Client: A tyrosine on one of the target's helices meets the framework, CDR2 and CDR3 of my nanobody all at once. The target is a DUF2835 domain-containing protein from Oceanospirillaceae.

Target sequence: MMQRIIVDLNISSDEYLRYYQGDARTVLAYSTDGRKVRFPAGVLQRVVTRDGVRGRFAILFNQQGKFEGIERVG

Starting nanobody, 116 residues: EVQLVESGGGLVQPGRSLTLSCAASGFTVIPLAMGWYRQAPGKQRELVAMIALDVPLYADSVKGRFTISRDNAKNSIYLQMNSLRPEDTALYYCAAIPQNLGNKYWGQGTQVTVSS

Backbone model:
């Protein structure tokens, strides 16, 4: 079973690039219901635009809490 | 075995252009992203440009002068470098981020020297 957590992201393209200057990076974001969500920055590569990552996204996790995907929802 | 092989470096005068190429092999699936980094003597390696799927992103220092592109059929990326400046002198590395989000893969680098 997949679990879905909805987050609002407002990451500029410059902020996005900073995740890739060094080794592995995580993003800390807050869900729409106020929970802290931590996920690998590489996930954002599927939704990045020339303006960075902006909007509302569903982050998909399996039952072990492992990241499975991301999709734009607004 | 994953390999990234850069080519196209050289010595050029300021204001001129170069195109770098990076051929990737050994991936079972296409990398999630690929990019170019550079390291000048005595400096830290810095991200120059990256392409995530088909979205190019650039460091401020190269915006408007450099263009990254990707050819998925050849599993290659390119960096067109226009209006080169002496401060662009560096060893340029190709890097790839695998879909499993593990450590980046790195090439051995190609030297770009911009000097009169």
């Amino acid at each position: 079973m997949m679990q879905r957590i909805i987050v609002d992201l407002n990451i500029s393209s410059d902020e996005y690039l900073r995740y890739y200057q060094g080794d592995a990076r995580t993003v800390l974001a807050y869900s729409t219901d106020g929970r802290k969500v931590r996920f690998p920055a590489g996930v954002l590569q599927r939704v990045v635009t020339r303006d960075g990552v902006r909007g509302r996204f569903a982050i998909l996790f399996n039952q072990q809490g492992k990241f499975e995907g991301i999709e734009r929802v607004g | 075995e994953v390999q990234l092989v850069e080519s196209g470096g050289g010595l050029v005068q300021p204001g001129r252009s170069l195109t770098l190429s990076c051929a990737a092999s050994g991936f079972t699936v296409i990398p999630l992203a690929m990019g170019w980094y550079r390291q000048a003597p005595g400096k830290q390696r810095e991200l120059v440009a990256m392409i995530a799927l088909d979205v190019p992103l650039y460091a401020d220092s190269v915006k408007g002068r450099f263009t990254i592109s990707r050819d998925n059929a050849k599993n290659s990326i390119y960096l067109q470098m226009n209006s080169l400046r002496p401060e662009d002198t560096a060893l340029y590395y190709c890097a790839a981020i695998p879909q499993n989000l593990g450590n980046k893969y790195w090439g051995q680098g190609t030297q770009v020297t911009v000097s009169s």

Consultant: That is the target's Y20, numbering sequentially along each chain rather than by an antibody scheme. The binder's M50 and I97 rest against it, and the binder's Y37 hydrogen-bonds to its backbone. Every structure and outcome we discuss is computed, with no laboratory measurement behind it.

Client: What's the predicted effect of the binder swap L57I on binding?

Consultant: Negative. In CDR2, L57 lies against the target's Y16 and L17, and with isoleucine there is no reliable model of the complex. The two side chains are similarly greasy, so I suspect shape: isoleucine branches nearer the backbone. The starting design remains the incumbent, our best so far and the base for the next swap.

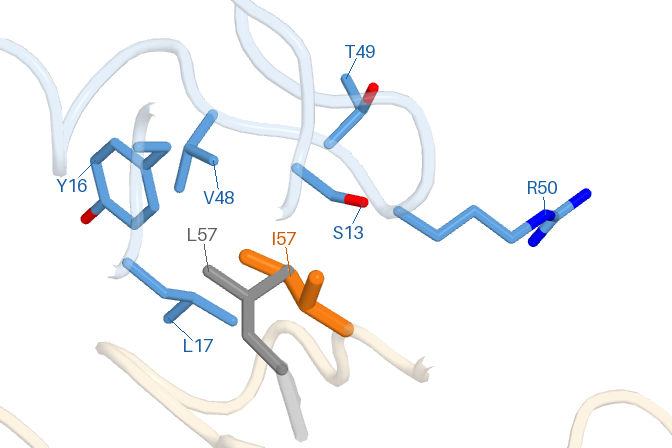
L57I beside target S13, Y16, L17, V48, T49 and R50, with the old side chain gray, the new one orange and target residues blue. Throughout, dashed lines are the polar contacts of just the one model drawn; the description keeps to bonds found in a majority of the models.

Client: Suppose M50A is introduced. What happens to binding?

Consultant: It is expected to weaken. M50 in CDR2 covers the target's L17 and Y20, and the alanine design can't be placed with confidence. Cutting back to a methyl group probably leaves a gap over that nonpolar surface. We keep methionine.

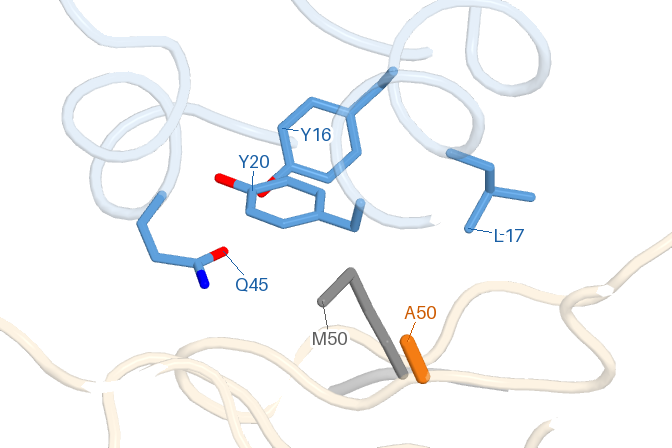
M50A with target Y16, L17, Y20 and Q45.

Client: Would you classify A52F as affinity-enhancing, affinity-reducing or neutral?

Consultant: Affinity-enhancing, as predicted. Alanine at this CDR2 position touches only the target's Q45, while phenylalanine also reaches Y16, Y20 and V48. The ring appears to fill a largely hydrophobic hollow, although the binder's M50 loses its packing against target L17 and Y20. This design becomes the incumbent.

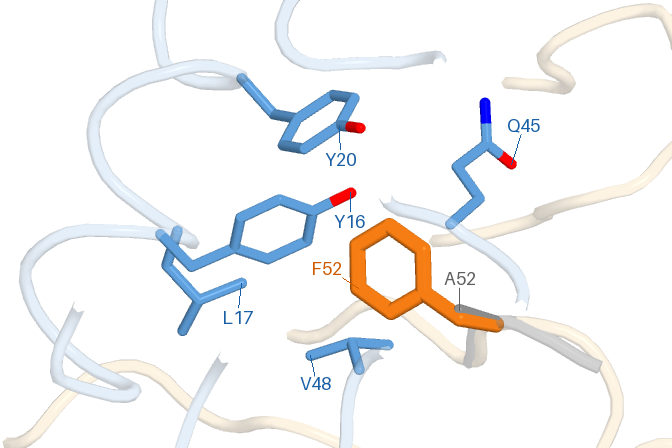
A52F among target Y16, L17, Y20, Q45 and V48.

Client: How does I97T bind compared with that incumbent?

Consultant: Far more weakly, in the prediction. I97 in CDR3 leans on the target's Y20, and threonine yields no dependable bound structure. It keeps the branching but is smaller and carries a hydroxyl, which likely makes it a poor cover for an aromatic ring. Isoleucine stays.

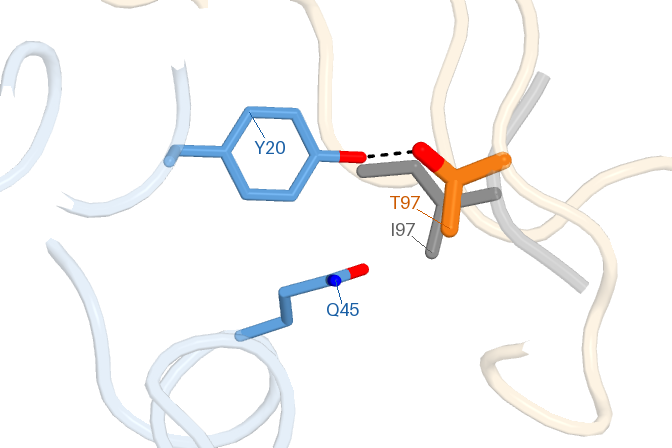
I97T near target Y20 and Q45.

Client: What's the effect of F52W?

Consultant: Negative, and the predicted loss is large. F52 sits among the target's Y16, Y20, Q45 and V48, whereas the tryptophan design has no trustworthy placement. My inference is that the double ring is too bulky for that space, so phenylalanine is retained.

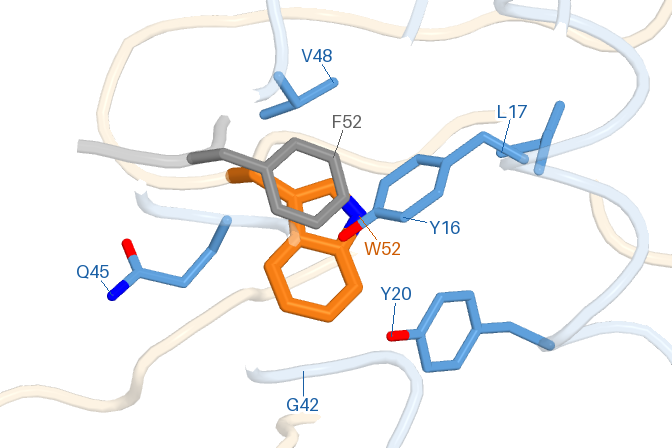
F52W with target Y16, L17, Y20, G42, Q45 and V48.

Client: Suppose we put in M50W. What happens?

Consultant: Predicted binding weakens sharply. In the incumbent, M50 only grazes the target's L17 and Y20, yet enlarging it leaves the complex uncertain. A light contact need not mean spare room. Since alanine also loses, a slender, flexible chain seems to suit this position, and methionine stays.

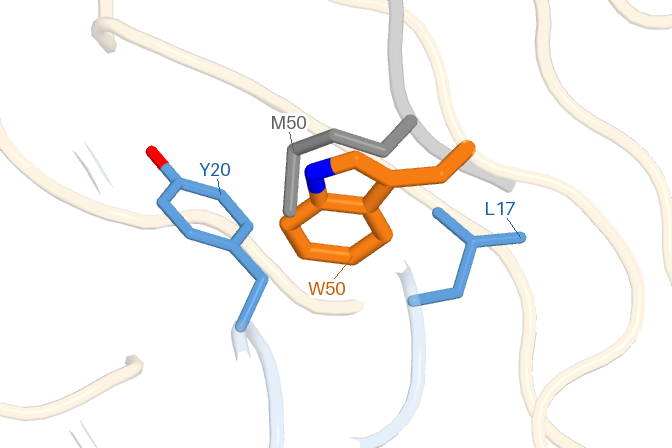
M50W next to target L17 and Y20.

Client: How would you classify L53P?

Consultant: Strongly affinity-enhancing in the model, and it is the new incumbent. L53 in CDR2 lies against the target's R46, while proline just brushes Q45 and R46. The binder's M50 also regains target L17. Those contacts hardly explain so large a gain. Proline restricts the backbone and may hold the loop in a shape that fits the site.

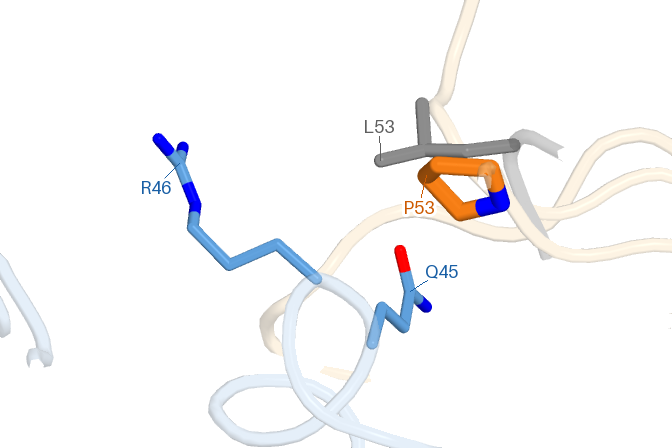
L53P beside target Q45 and R46.

Client: Describe how N100I binds relative to the incumbent.

Consultant: About as tightly, by prediction. N100 in CDR3 has no consistent partner, and isoleucine finds the target's F67. Meanwhile the binder's L101 comes off target G42, so gain and loss may cancel. The swap isn't carried forward.

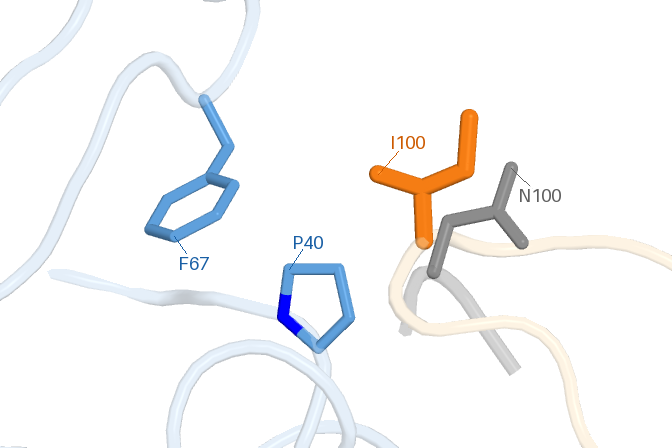
N100I with target P40 and F67.

Client: Can you give me a word for the effect of L57T?

Consultant: Negative, with a steep computed drop. L57 now rests on the target's S13 and L17, and threonine gives no convincing complex. Both replacements at this position branch close to the backbone and both lose, which suggests leucine's shape matters. Threonine's polarity may add to the cost. We keep leucine.

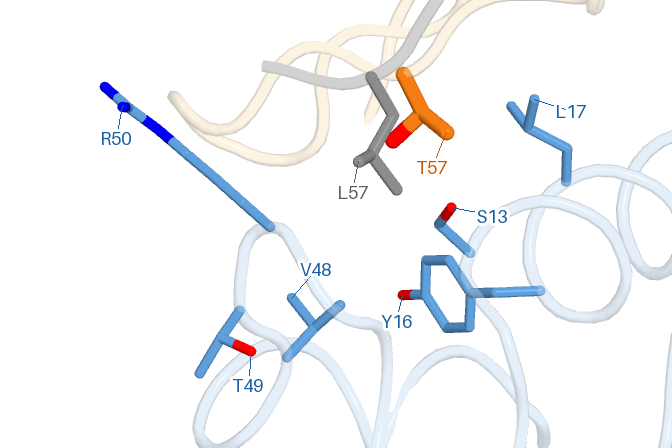
L57T near target S13, Y16, L17, V48, T49 and R50.

Client: If I97W is introduced, what becomes of binding?

Consultant: Little change is expected. Tryptophan lies against the target's Y20 just as isoleucine does. This position apparently has room for a large ring, but the added surface finds no new partner. The incumbent stands.

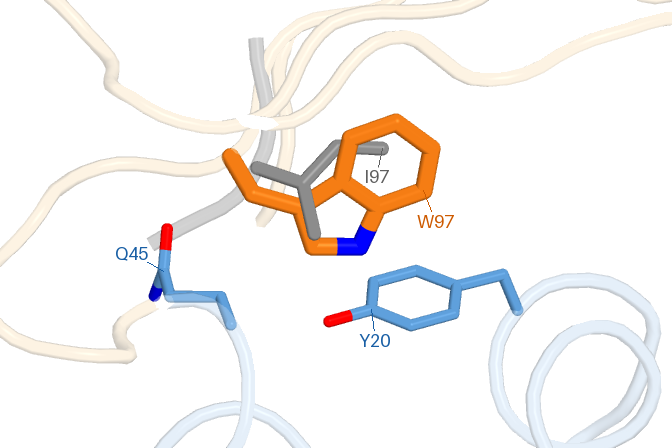
I97W beside target Y20 and Q45.

Client: Is F52I affinity-enhancing, affinity-reducing or neutral?

Consultant: Neutral, as modelled. Isoleucine meets the same target residues, Y16, Y20, Q45 and V48, so hydrophobic filling seems to matter more than aromaticity. Its surroundings adjust: binder A33, P56 and L57 gain target Y20, R50 and Y16 respectively, while binder L32, V55 and L57 lose target Q45, V48 and S13. F52 remains.

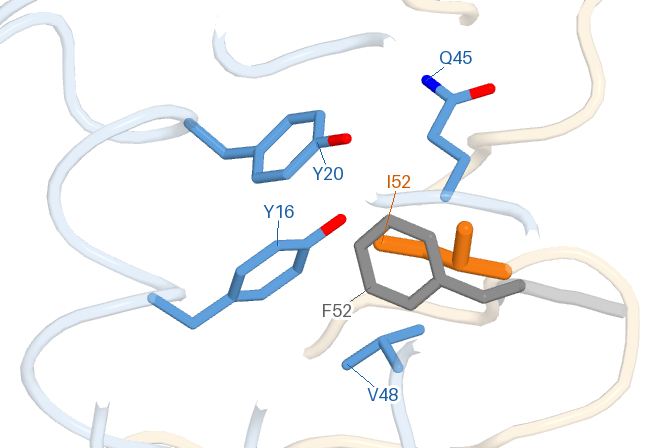
F52I among target Y16, Y20, Q45 and V48.

Client: How does L101Y compare with the incumbent?

Consultant: Its predicted binding is much the same. L101 in CDR3 touches the target's G42, and tyrosine spreads over P40 and V43 as well. The wider footprint brings no clear benefit, so the design is set aside.

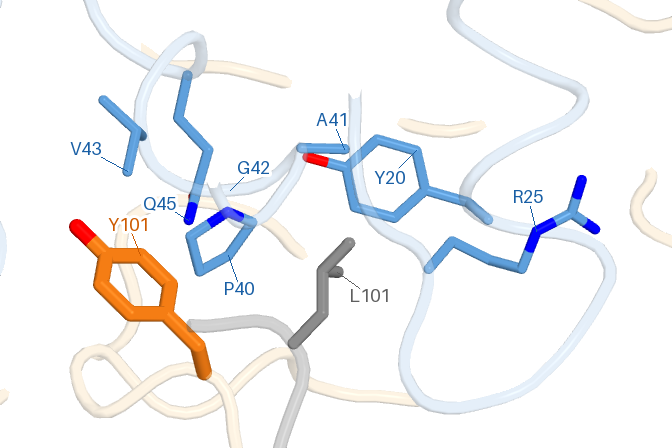
L101Y with target Y20, R25, P40, A41, G42, V43 and Q45.

Client: And the effect of I97Y?

Consultant: Neutral, by computation. Like isoleucine and tryptophan, tyrosine settles against the target's Y20. It has a hydroxyl, as threonine does, but also a broad ring, so ample nonpolar surface looks like the shared requirement. We stay with I97.

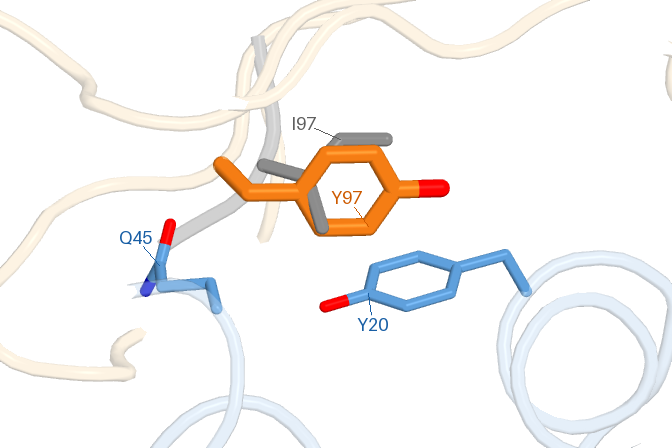
I97Y next to target Y20 and Q45.

Client: Suppose the binder carries V55Y. What happens?

Consultant: Predicted binding hardly moves. Valine and tyrosine at this CDR2 position both lie along the target's loop at V48, T49 and R50. The binder's P53 closes on target Q45 and R46, and its L57 picks up target V48, while its L101 leaves target G42. With no net advantage, valine stays.

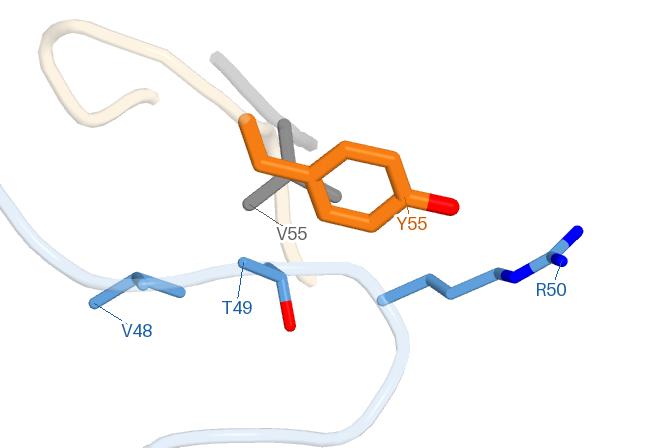
V55Y along target V48, T49 and R50.

Client: Which class does V55N fall into?

Consultant: Affinity-reducing, by a wide predicted margin. Asparagine keeps the target's T49 but gives up V48 and R50, and a new contact from binder L57 to target R50 doesn't rescue it. Given that valine and tyrosine both serve, this loop probably needs nonpolar surface that a small amide can't supply. The incumbent holds.

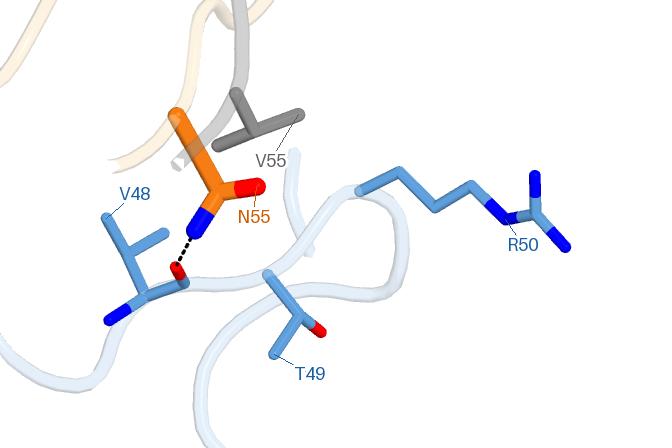
V55N along target V48, T49 and R50.

Client: Describe the binding of A33S against the incumbent's.

Consultant: It is predicted to bind more tightly. A33 in CDR1 scarcely reaches the target's Q45, whereas serine hydrogen-bonds to it, a plausible source of the gain. Nearby, binder P53 gains target Q45 and R46, and binder Q99 gains target V43. Binder F52 and L101 lose target Q45 and G42 respectively. This design takes over as incumbent.

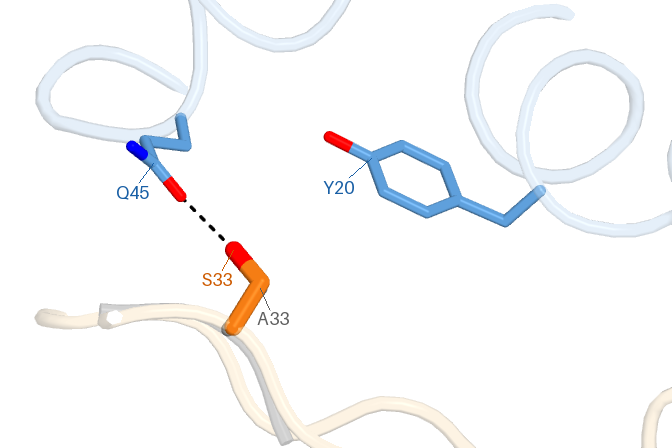
A33S with target Y20 and Q45.

Client: What does I97A do to binding?

Consultant: Negative, in the prediction. Alanine loses isoleucine's contact with the target's Y20 and only skims Q45. The binder's Q99 also loses its backbone hydrogen bond and packing with target G42, and its P53 leaves target R46. New contacts from binder F52 to target Q45 and binder L101 to target P40 don't make up for it. Bulk at 97 may help seat CDR3, and we keep isoleucine.

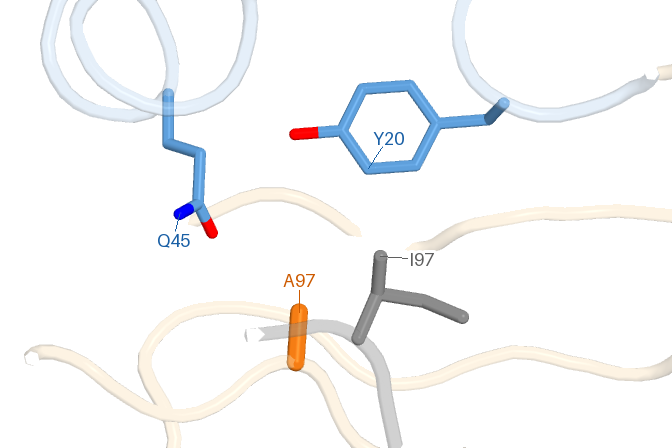
I97A near target Y20 and Q45.

Client: Suppose S33Y goes in. What then?

Consultant: Binding is expected to weaken greatly. Tyrosine presses against the target's G42 and Q45, but serine's hydrogen bond is gone. Binder L32 loses target R46, and binder P53 loses both Q45 and R46, though binder L47 and L101 gain packing on target Q21 and P40. The ring may wedge its neighbours away from the surface. Serine stays.

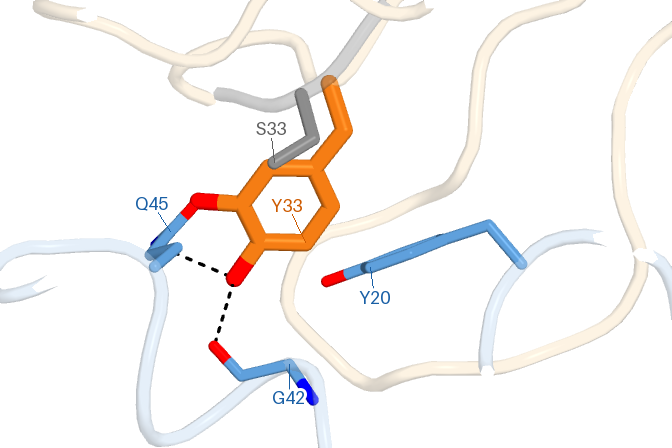
S33Y beside target Y20, G42 and Q45.

Client: How do you classify D54Q?

Consultant: Neutral for predicted affinity. D54 in CDR2 makes only glancing contact with the target's R46, and glutamine hydrogen-bonds to that residue's backbone. The bond may simply replace one to water, or offset a lost charge attraction. The incumbent is unchanged.

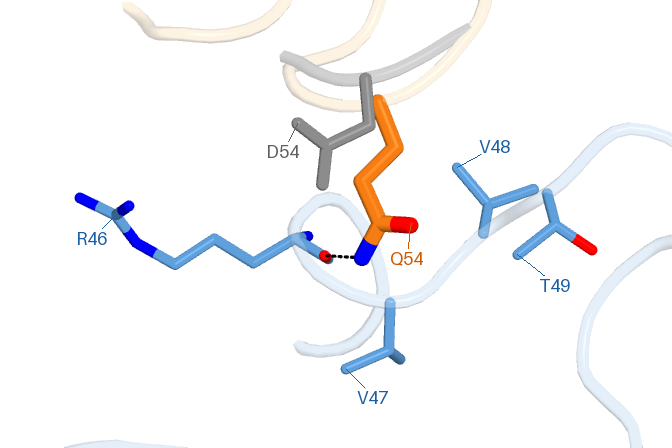
D54Q with target R46, V47, V48 and T49.

Client: Which design ranks best overall?

Consultant: The one carrying A33S, A52F and L53P. It is predicted to bind far better than the start, and its interface is modelled with confidence.

Its sequence is: EVQLVESGGGLVQPGRSLTLSCAASGFTVIPLSMGWYRQAPGKQRELVAMIFPDVPLYADSVKGRFTISRDNAKNSIYLQMNSLRPEDTALYYCAAIPQNLGNKYWGQGTQVTVSS

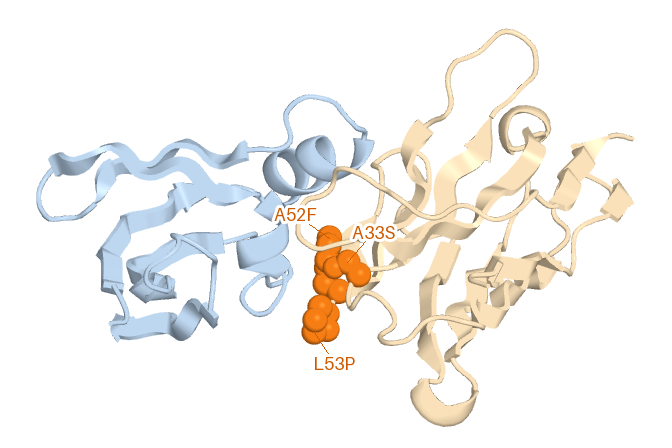
The whole final complex, with the target pale blue, the binder pale orange and the side chains changed by A33S, A52F and L53P as orange spheres.

Client: So what does this target want from a binder?

Consultant: The predictions favor nonpolar cover for the target's Y16, L17, Y20 and V48, shared among the binder's L47, M50, F52, L57 and I97. Position 52 suits phenylalanine or isoleucine, and 97 suits isoleucine, tyrosine or tryptophan. Methionine at 50 and leucine at 57 beat the alternatives tried, while valine or tyrosine at 55 covers the neighbouring target loop. Proline is favored at 53, perhaps for loop shape, and serine at 33, where it hydrogen-bonds to target Q45.

The framework adds hydrogen bonds from Y37 to the backbone of target Y20 and from the backbones of R45 and L47 to target Q21, plus a salt bridge from K63 to target D14. No swap tests those.

The predictions argue against tryptophan at binder positions 50 or 52, tyrosine at 33, alanine at 50, 52 or 97, early branching at 57, and small polar side chains at 55 or 97. Extra contacts from 54, 100 or 101 bring no clear gain, so they favor getting size and shape to fit around the target's Y20 and Q45 first.